Side-chain recognition between a nanobody and a Citrobacter rodentium prophage protein

The target was a prophage protein from Citrobacter rodentium, or possibly one domain of it. Its binding site combined the amino terminus with the exposed face of a later helix. All structures and outcomes described here were computed, and none was measured in an assay.

Target sequence: MITPKEAEKRTREIVAEYISVCGCENPNHIRQVLIKLISMASHAIVATNGLDQAIYALHATSDHLRKLPPLYELEITEEGHVRIIGVSRH

Starting nanobody (VHH) sequence: QVQLQESGGGLVQAGGSLRLSCAASGRSVSDFPMGWYRQAPGKERELVATIFPSGSLLYADSVRGRFTIARDNAKNTVYLQMNSLNPEDTAVYYCNADDMGFGDEWGTNYWGQGTQVTVSS

Residues are numbered sequentially along each chain, without an antibody numbering scheme. On the target, the site ran from the Met1–Thr3 loop into helical Pro4, Lys5 and Ala7, and included the helical stretch from Ile55 to Lys67. The nanobody initially approached it with its three binding loops, CDR1, CDR2 and CDR3, and a little of its framework. Each candidate was made from, and compared with, the best design up to that point, called the baseline.

1. Making F52M in CDR2 left predicted binding about where it was. Methionine lay against the same target residues as phenylalanine had: Tyr56, His59, Ala60 and Asp63. A flexible, nonpolar side chain could apparently cover this surface about as well as an aromatic ring. The baseline kept Phe52.

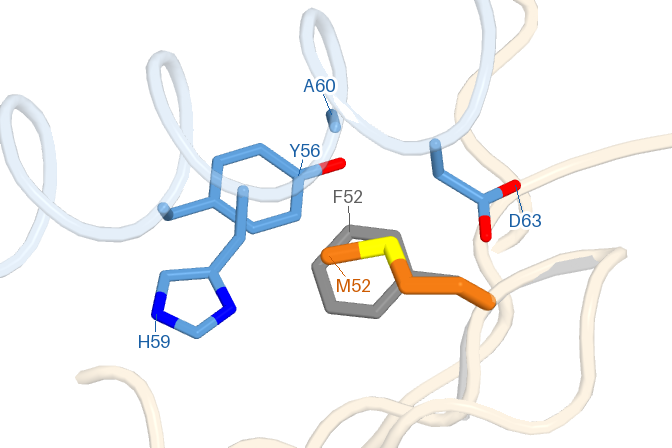
Close-up of F52M beside target Tyr56, His59, Ala60 and Asp63, with the old side chain in gray, the new one in orange and the target's residues in blue. Each close-up shows one of several predicted models, with close polar atoms joined by dashes; some don't hold up in repeat predictions, and the text doesn't count them.

2. Predicted affinity after L58K, also in CDR2, was sharply reduced. Leucine had rested against target Ile55, Tyr56 and His59, whereas the lysine candidate could not be placed reliably on the target. Its contacts were therefore unknown, although bringing a charge onto this largely nonpolar patch would plausibly be costly. Leu58 stayed.

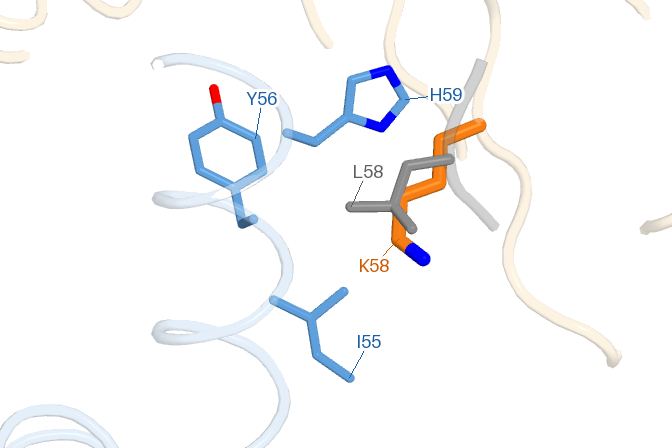
Close-up of L58K with target Ile55, Tyr56 and His59.

3. The candidate with P33S in CDR1 outperformed the baseline in the calculation. Serine, like proline, touched target Tyr56, while binder Asp98 stopped packing against that ring but kept its hydrogen bond to it. These contacts did not explain the gain, though removing proline may have let the loop settle differently. Ser33 entered the baseline.

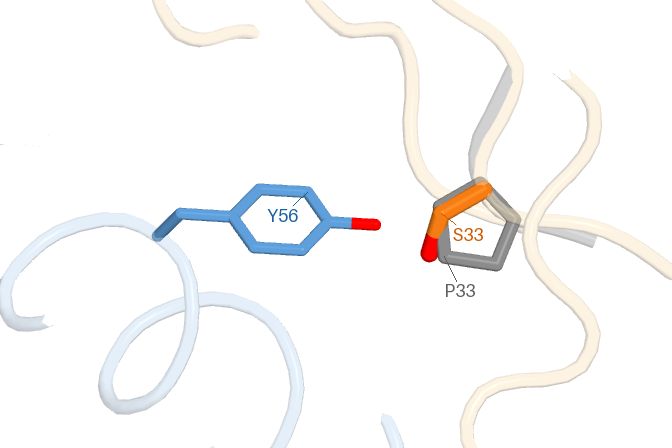
Close-up of P33S with target Tyr56.

4. When introduced into CDR2, S54Y had little effect on predicted binding. Serine had hydrogen-bonded to target Asp63 through both backbone and side chain. Tyrosine kept the backbone bond, lay along target Asp63, Arg66 and Lys67, and hydrogen-bonded to Lys67. Binder Gly55 and Ser56 gained bonds to Asp63, while framework Leu47 lost contact with target Tyr56. Gains and losses seemingly balanced, and the substitution was not adopted.

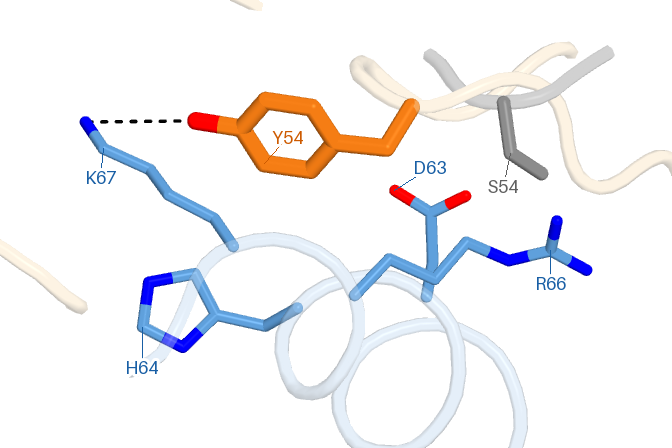
Close-up of S54Y with target Asp63, His64, Arg66 and Lys67.

5. Against the target, the variant combining S54Y with M100G in CDR3 was predicted to perform better than the baseline. Tyr54 kept the backbone bond to target Asp63 and lay against Asp63, His64, Arg66 and Lys67, this time without the bond to Lys67. Binder Gly55 and Ser56 again bonded to Asp63, and Leu47 again left the interface. Met100 had touched target Tyr56 and Ala60, but glycine made no lasting contact.

Since S54Y alone had been neutral, M100G made the difference in this setting, perhaps by relieving crowding or freeing CDR3. It was never tested without Tyr54. Both substitutions were carried forward.

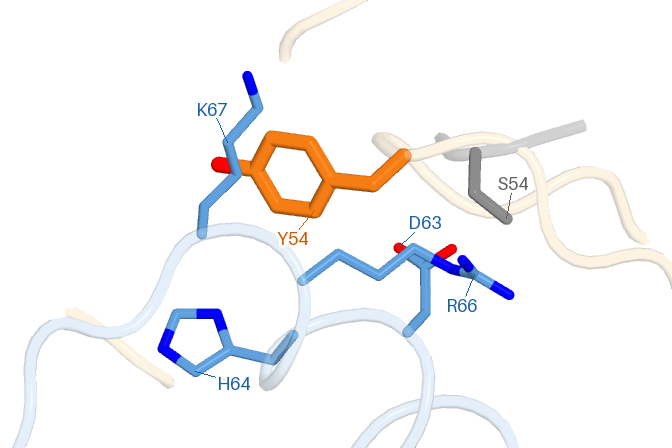
Close-up of S54Y with target Asp63, His64, Arg66 and Lys67.

6. Computationally, the binder carrying E105R in CDR3 bound comparably to the baseline. Both glutamate and arginine only grazed target Pro4, and elsewhere binder Leu58 lost contact with target Ile55. Tolerance of a charge reversal suggested that position 105 had no important electrostatic partner. Glu105 was retained.

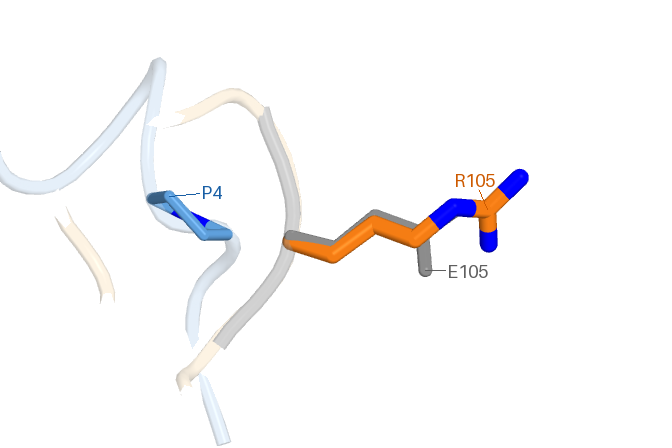
Close-up of E105R with target Pro4.

7. Making Y54N and S56T together in CDR2 lowered predicted binding steeply. Asn54 hydrogen-bonded to target Asp63 but gave up the tyrosine's reach to His64, Arg66 and Lys67. Thr56 lost the serine's bonds to Asp63 and merely brushed target His59, and the bond from binder Gly55 also disappeared.

Binder Tyr37 gained a hydrogen bond to target Gln53, and binder Pro53 met Asp63, evidently without compensating. Disruption of the network around the carboxylate was a likely cause, but the blame could not be divided between the substitutions. Neither was kept.

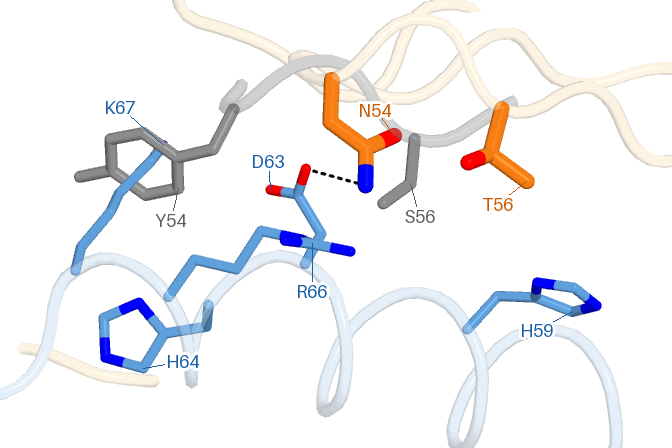
Close-up of Y54N and S56T with target His59, Asp63, His64, Arg66 and Lys67.

8. Modelled affinity after W106L in CDR3 was greatly reduced. Tryptophan had covered target Met1, Thr3, Pro4 and Ala7 and hydrogen-bonded to the backbone of Ile2. Leucine reached only Met1 and Pro4, and binder Leu58 also slipped from target Ile55. Being smaller and lacking a side-chain donor, leucine probably could replace neither the broad face of the indole nor its bond. Trp106 remained.

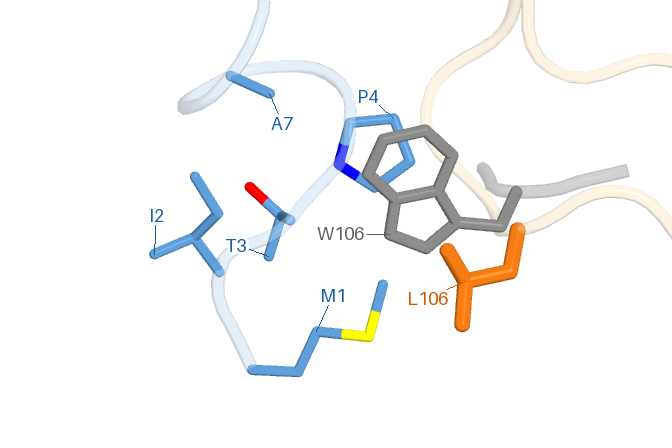
Close-up of W106L with target Met1, Ile2, Thr3, Pro4 and Ala7.

9. The E105L candidate performed much like the baseline in the prediction. Leucine skimmed target Pro4 just as glutamate had. A hydrophobic side chain apparently found no more to bind at this edge of the interface than a charged one, and the baseline stood.

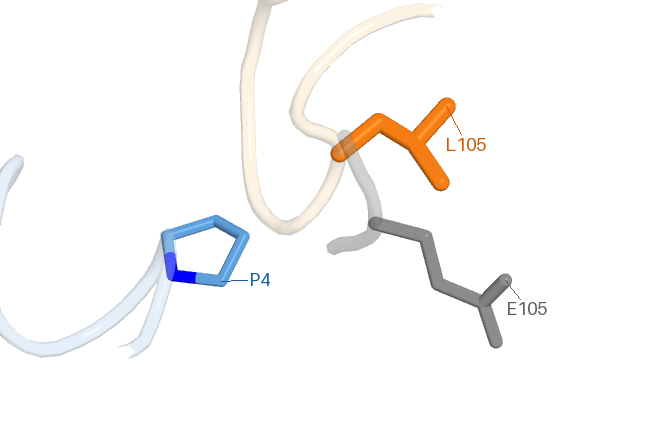
Close-up of E105L with target Pro4.

10. When introduced together, F52L in CDR2 and D98Y in CDR3 severely impaired predicted binding. No dependable model of the complex emerged. In the baseline, Phe52 covered target Tyr56, His59, Ala60 and Asp63, and Asp98 hydrogen-bonded to Tyr56. Branched leucine may have fitted less well than phenylalanine or methionine, or the new tyrosine may have crowded the target's. The effects could not be separated, and both substitutions were dropped.

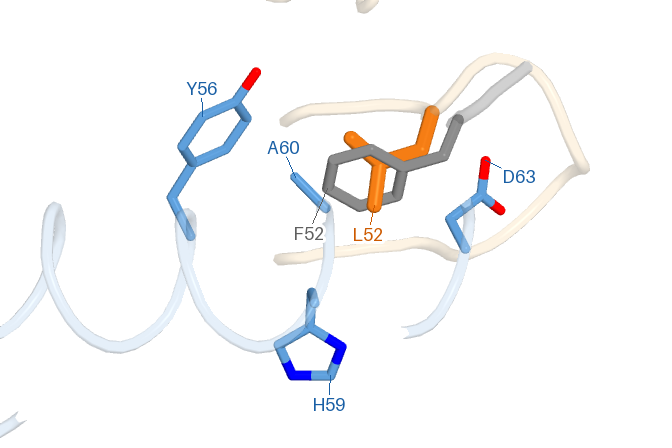
Close-up of F52L with target Tyr56, His59, Ala60 and Asp63.

11. The variant with S33F in CDR1 and F102T in CDR3 was predicted to perform worse than the baseline. Phe33 pressed against target Tyr56 and Ala60, where serine had by now only skimmed Tyr56. Thr102 left the phenylalanine's place on target Ala60, Thr61 and His64 and lightly touched Pro4, while binder Gly103 formed a backbone-to-backbone hydrogen bond with target Lys5. CDR3 appeared to have shifted, but either substitution could have caused the loss. Neither was retained.

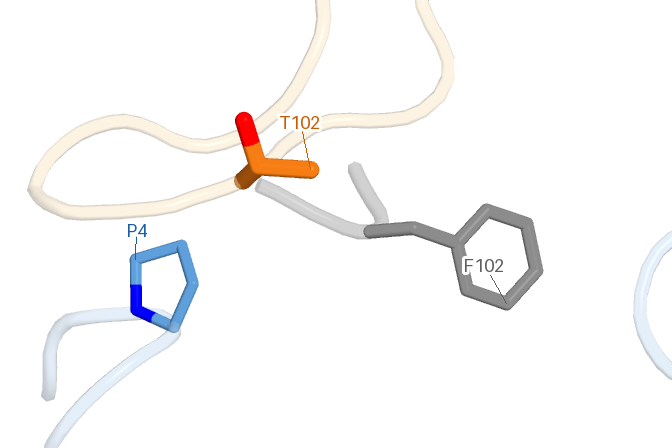
Close-up of F102T with target Pro4, the old binder laid onto the new pose.

12. Computationally, the binder carrying F102I and W106Y, both in CDR3, bound far less favorably than the baseline. Ile102 kept contact with target His64 but lost Ala60 and Thr61. Tyr106 preserved the bond to the target's Ile2 backbone and the contacts with Met1, Thr3 and Pro4, but fell short of Ala7. Reduced coverage of both parts of the site plausibly accounted for the drop, and the baseline was unchanged.

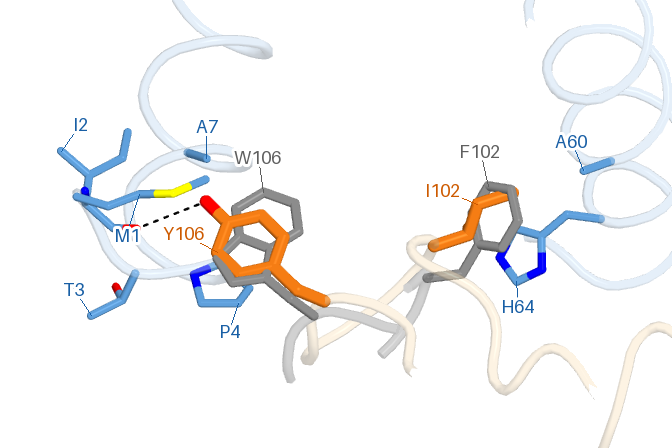
Close-up of F102I and W106Y with target Met1, Ile2, Thr3, Pro4, Ala7, Ala60 and His64.

13. Making P53Q and Y54V in CDR2 lowered predicted binding. Proline had only grazed target Asp63, whereas Gln53 bonded to it through the backbone and also hydrogen-bonded to target Lys67. Val54 kept the tyrosine's backbone bond and its contacts with Asp63, Arg66 and Lys67, but lost His64. The added hydrogen bonds may not have repaid the loss of the aromatic ring or of proline's rigidity. The pair was set aside.

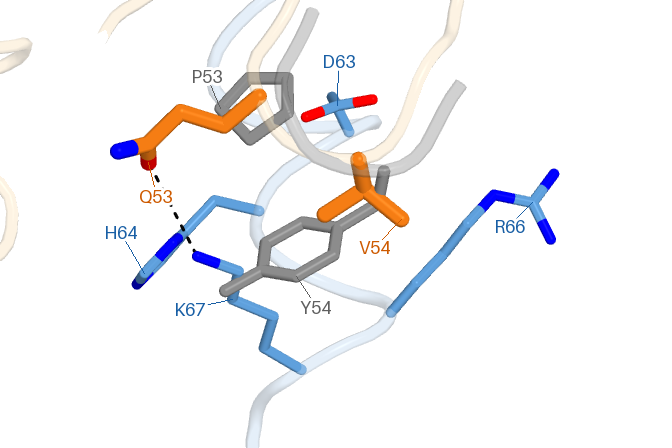
Close-up of P53Q and Y54V with target Asp63, His64, Arg66 and Lys67.

14. Predicted affinity after L57I in CDR2 and F102V in CDR3 was essentially unchanged. Leu57 had brushed target His59, and isoleucine made no persistent contact. Val102 abandoned target Ala60, Thr61 and His64 for a faint touch on Pro4. Binder Gly103 again bonded to the backbone of target Lys5, and binder Ser56 gained a bond to target Arg66. These bonds may have offset the lost packing, so Phe102 was not indispensable. The baseline nevertheless kept Leu57 and Phe102.

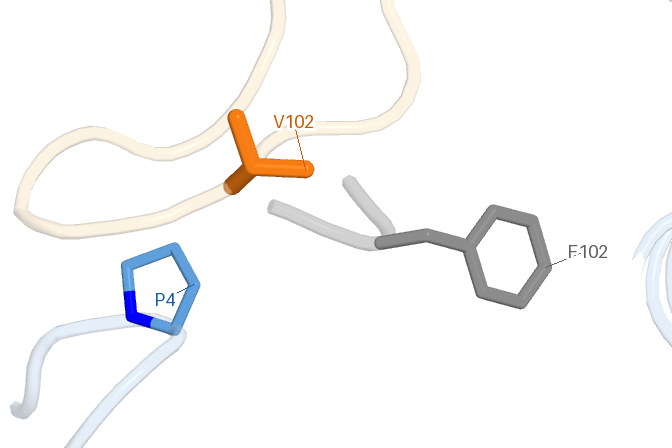
Close-up of F102V with target Pro4, the old binder laid onto the new pose.

15. Assessed alone, W106Y underperformed the baseline in the calculation. Tyrosine again kept the tryptophan's bond to target Ile2 and its contacts with Met1, Thr3 and Pro4, while missing Ala7. The loss was milder than with leucine, consistent with a preference for a large aromatic side chain that can hydrogen-bond. It was also milder than in candidate 12, implying that F102I had added a penalty there. Trp106 was kept.

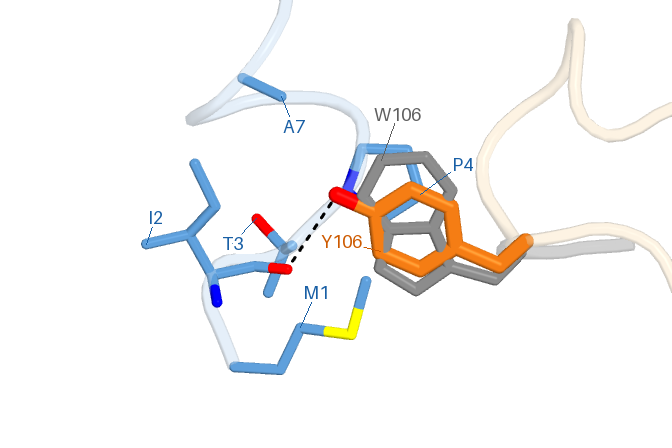
Close-up of W106Y with target Met1, Ile2, Thr3, Pro4 and Ala7.

16. When introduced into CDR3, E105D had no appreciable effect on predicted binding. The shorter acid made the same glancing contact with target Pro4. Together with arginine and leucine, it suggested that neither charge nor length mattered much here. Glu105 stayed.

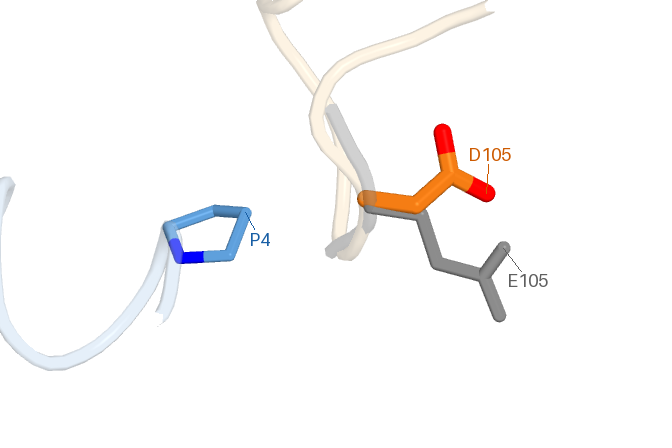
Close-up of E105D with target Pro4.

17. Against the target, the CDR2 variant L58S was predicted to perform worse than the baseline. Serine touched and hydrogen-bonded to target His59 but lost the leucine's contacts with Ile55 and Tyr56. As with lysine, a polar side chain seemed a poor replacement for nonpolar bulk, although the penalty was smaller. Leu58 was preserved.

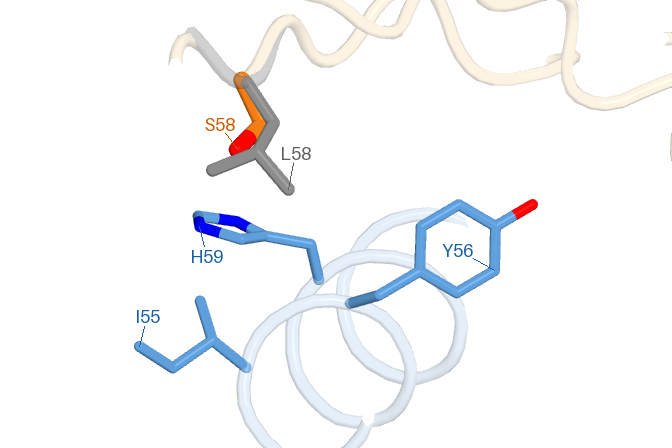
Close-up of L58S with target Ile55, Tyr56 and His59.

18. Computationally, the binder carrying D99T in CDR3 bound more favorably than the baseline. Neither aspartate nor threonine made sustained contact with the target, so the interface offered no direct explanation. Removing a negative charge next to binder Asp98, or altering the loop's preferred shape, may have helped. Thr99 joined the baseline.

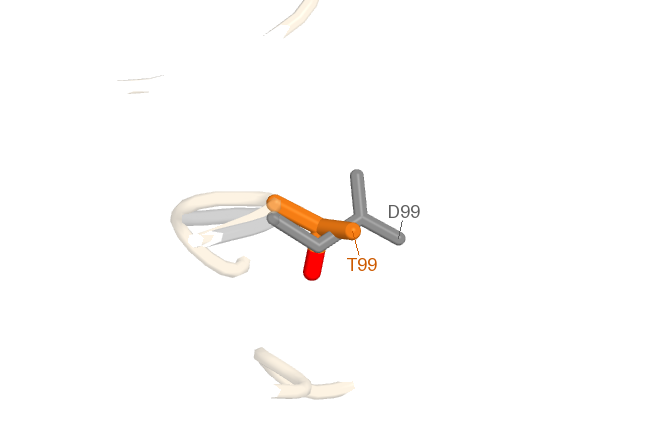
Close-up of D99T, with no target residue near enough to be drawn.

19. Making S56N in CDR2 lowered predicted binding. Serine's side chain had hydrogen-bonded to target Asp63 and Arg66. Asparagine still touched Asp63 and kept the backbone bond to it, but exchanged those side-chain bonds for a bond to the backbone of target His59. As candidate 7 had also suggested, the compact serine seemed best shaped for this polar niche, and it was retained.

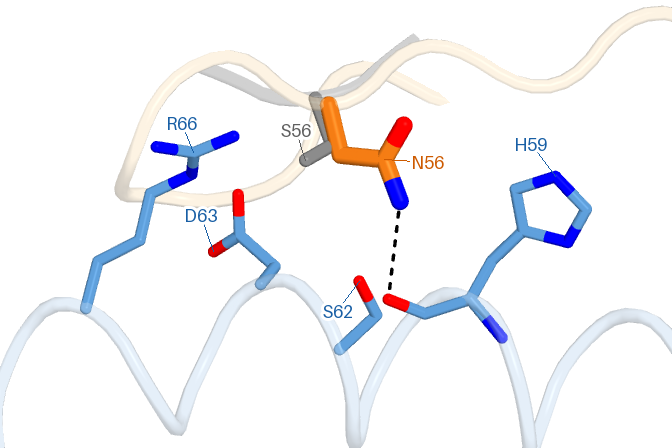
Close-up of S56N with target His59, Ser62, Asp63 and Arg66.

The best design overall was candidate 18, which carried P33S, S54Y, D99T and M100G. It was predicted to bind far better than the starting nanobody, although its interface was modelled with only moderate confidence.

Final nanobody sequence: QVQLQESGGGLVQAGGSLRLSCAASGRSVSDFSMGWYRQAPGKERELVATIFPYGSLLYADSVRGRFTIARDNAKNTVYLQMNSLNPEDTAVYYCNADTGGFGDEWGTNYWGQGTQVTVSS

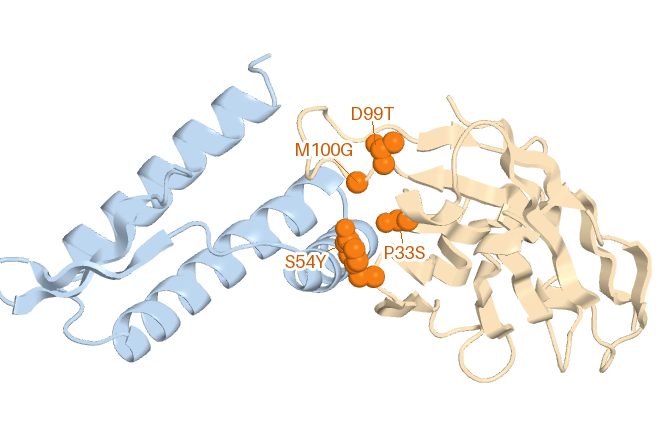
The whole final complex, with the target in pale blue, the binder in pale orange and the side chains that differ from the start as orange spheres.

On the target's helical face, the predictions favored nonpolar cover around Tyr56 and His59. The binder supplied it with leucine at 58 and phenylalanine at 52, where methionine served about as well. Binder Thr50 and the hydrogen-bonding Asp98 also met Tyr56, though neither was varied alone. Around target Asp63, the favored arrangement was a CDR2 turn offering backbone hydrogen bonds from positions 54 to 56, with a small hydroxyl side chain at 56. Tyr54 extended over target His64, Arg66 and Lys67, and brought a gain only in company with Gly100.

At the target's amino terminus, the predictions favored tryptophan at binder position 106, broad enough to reach Ala7 while bonding to the Ile2 backbone. Binder Phe102 covered target Ala60, Thr61 and His64, although valine was tolerated alongside L57I. Position 105 accepted every side chain tried, while the small residues Ser33, Thr99 and Gly100 were favored despite little or no final contact. The predictions argued against lysine or serine at 58, larger replacements for Ser56, and any smaller stand-in for Trp106.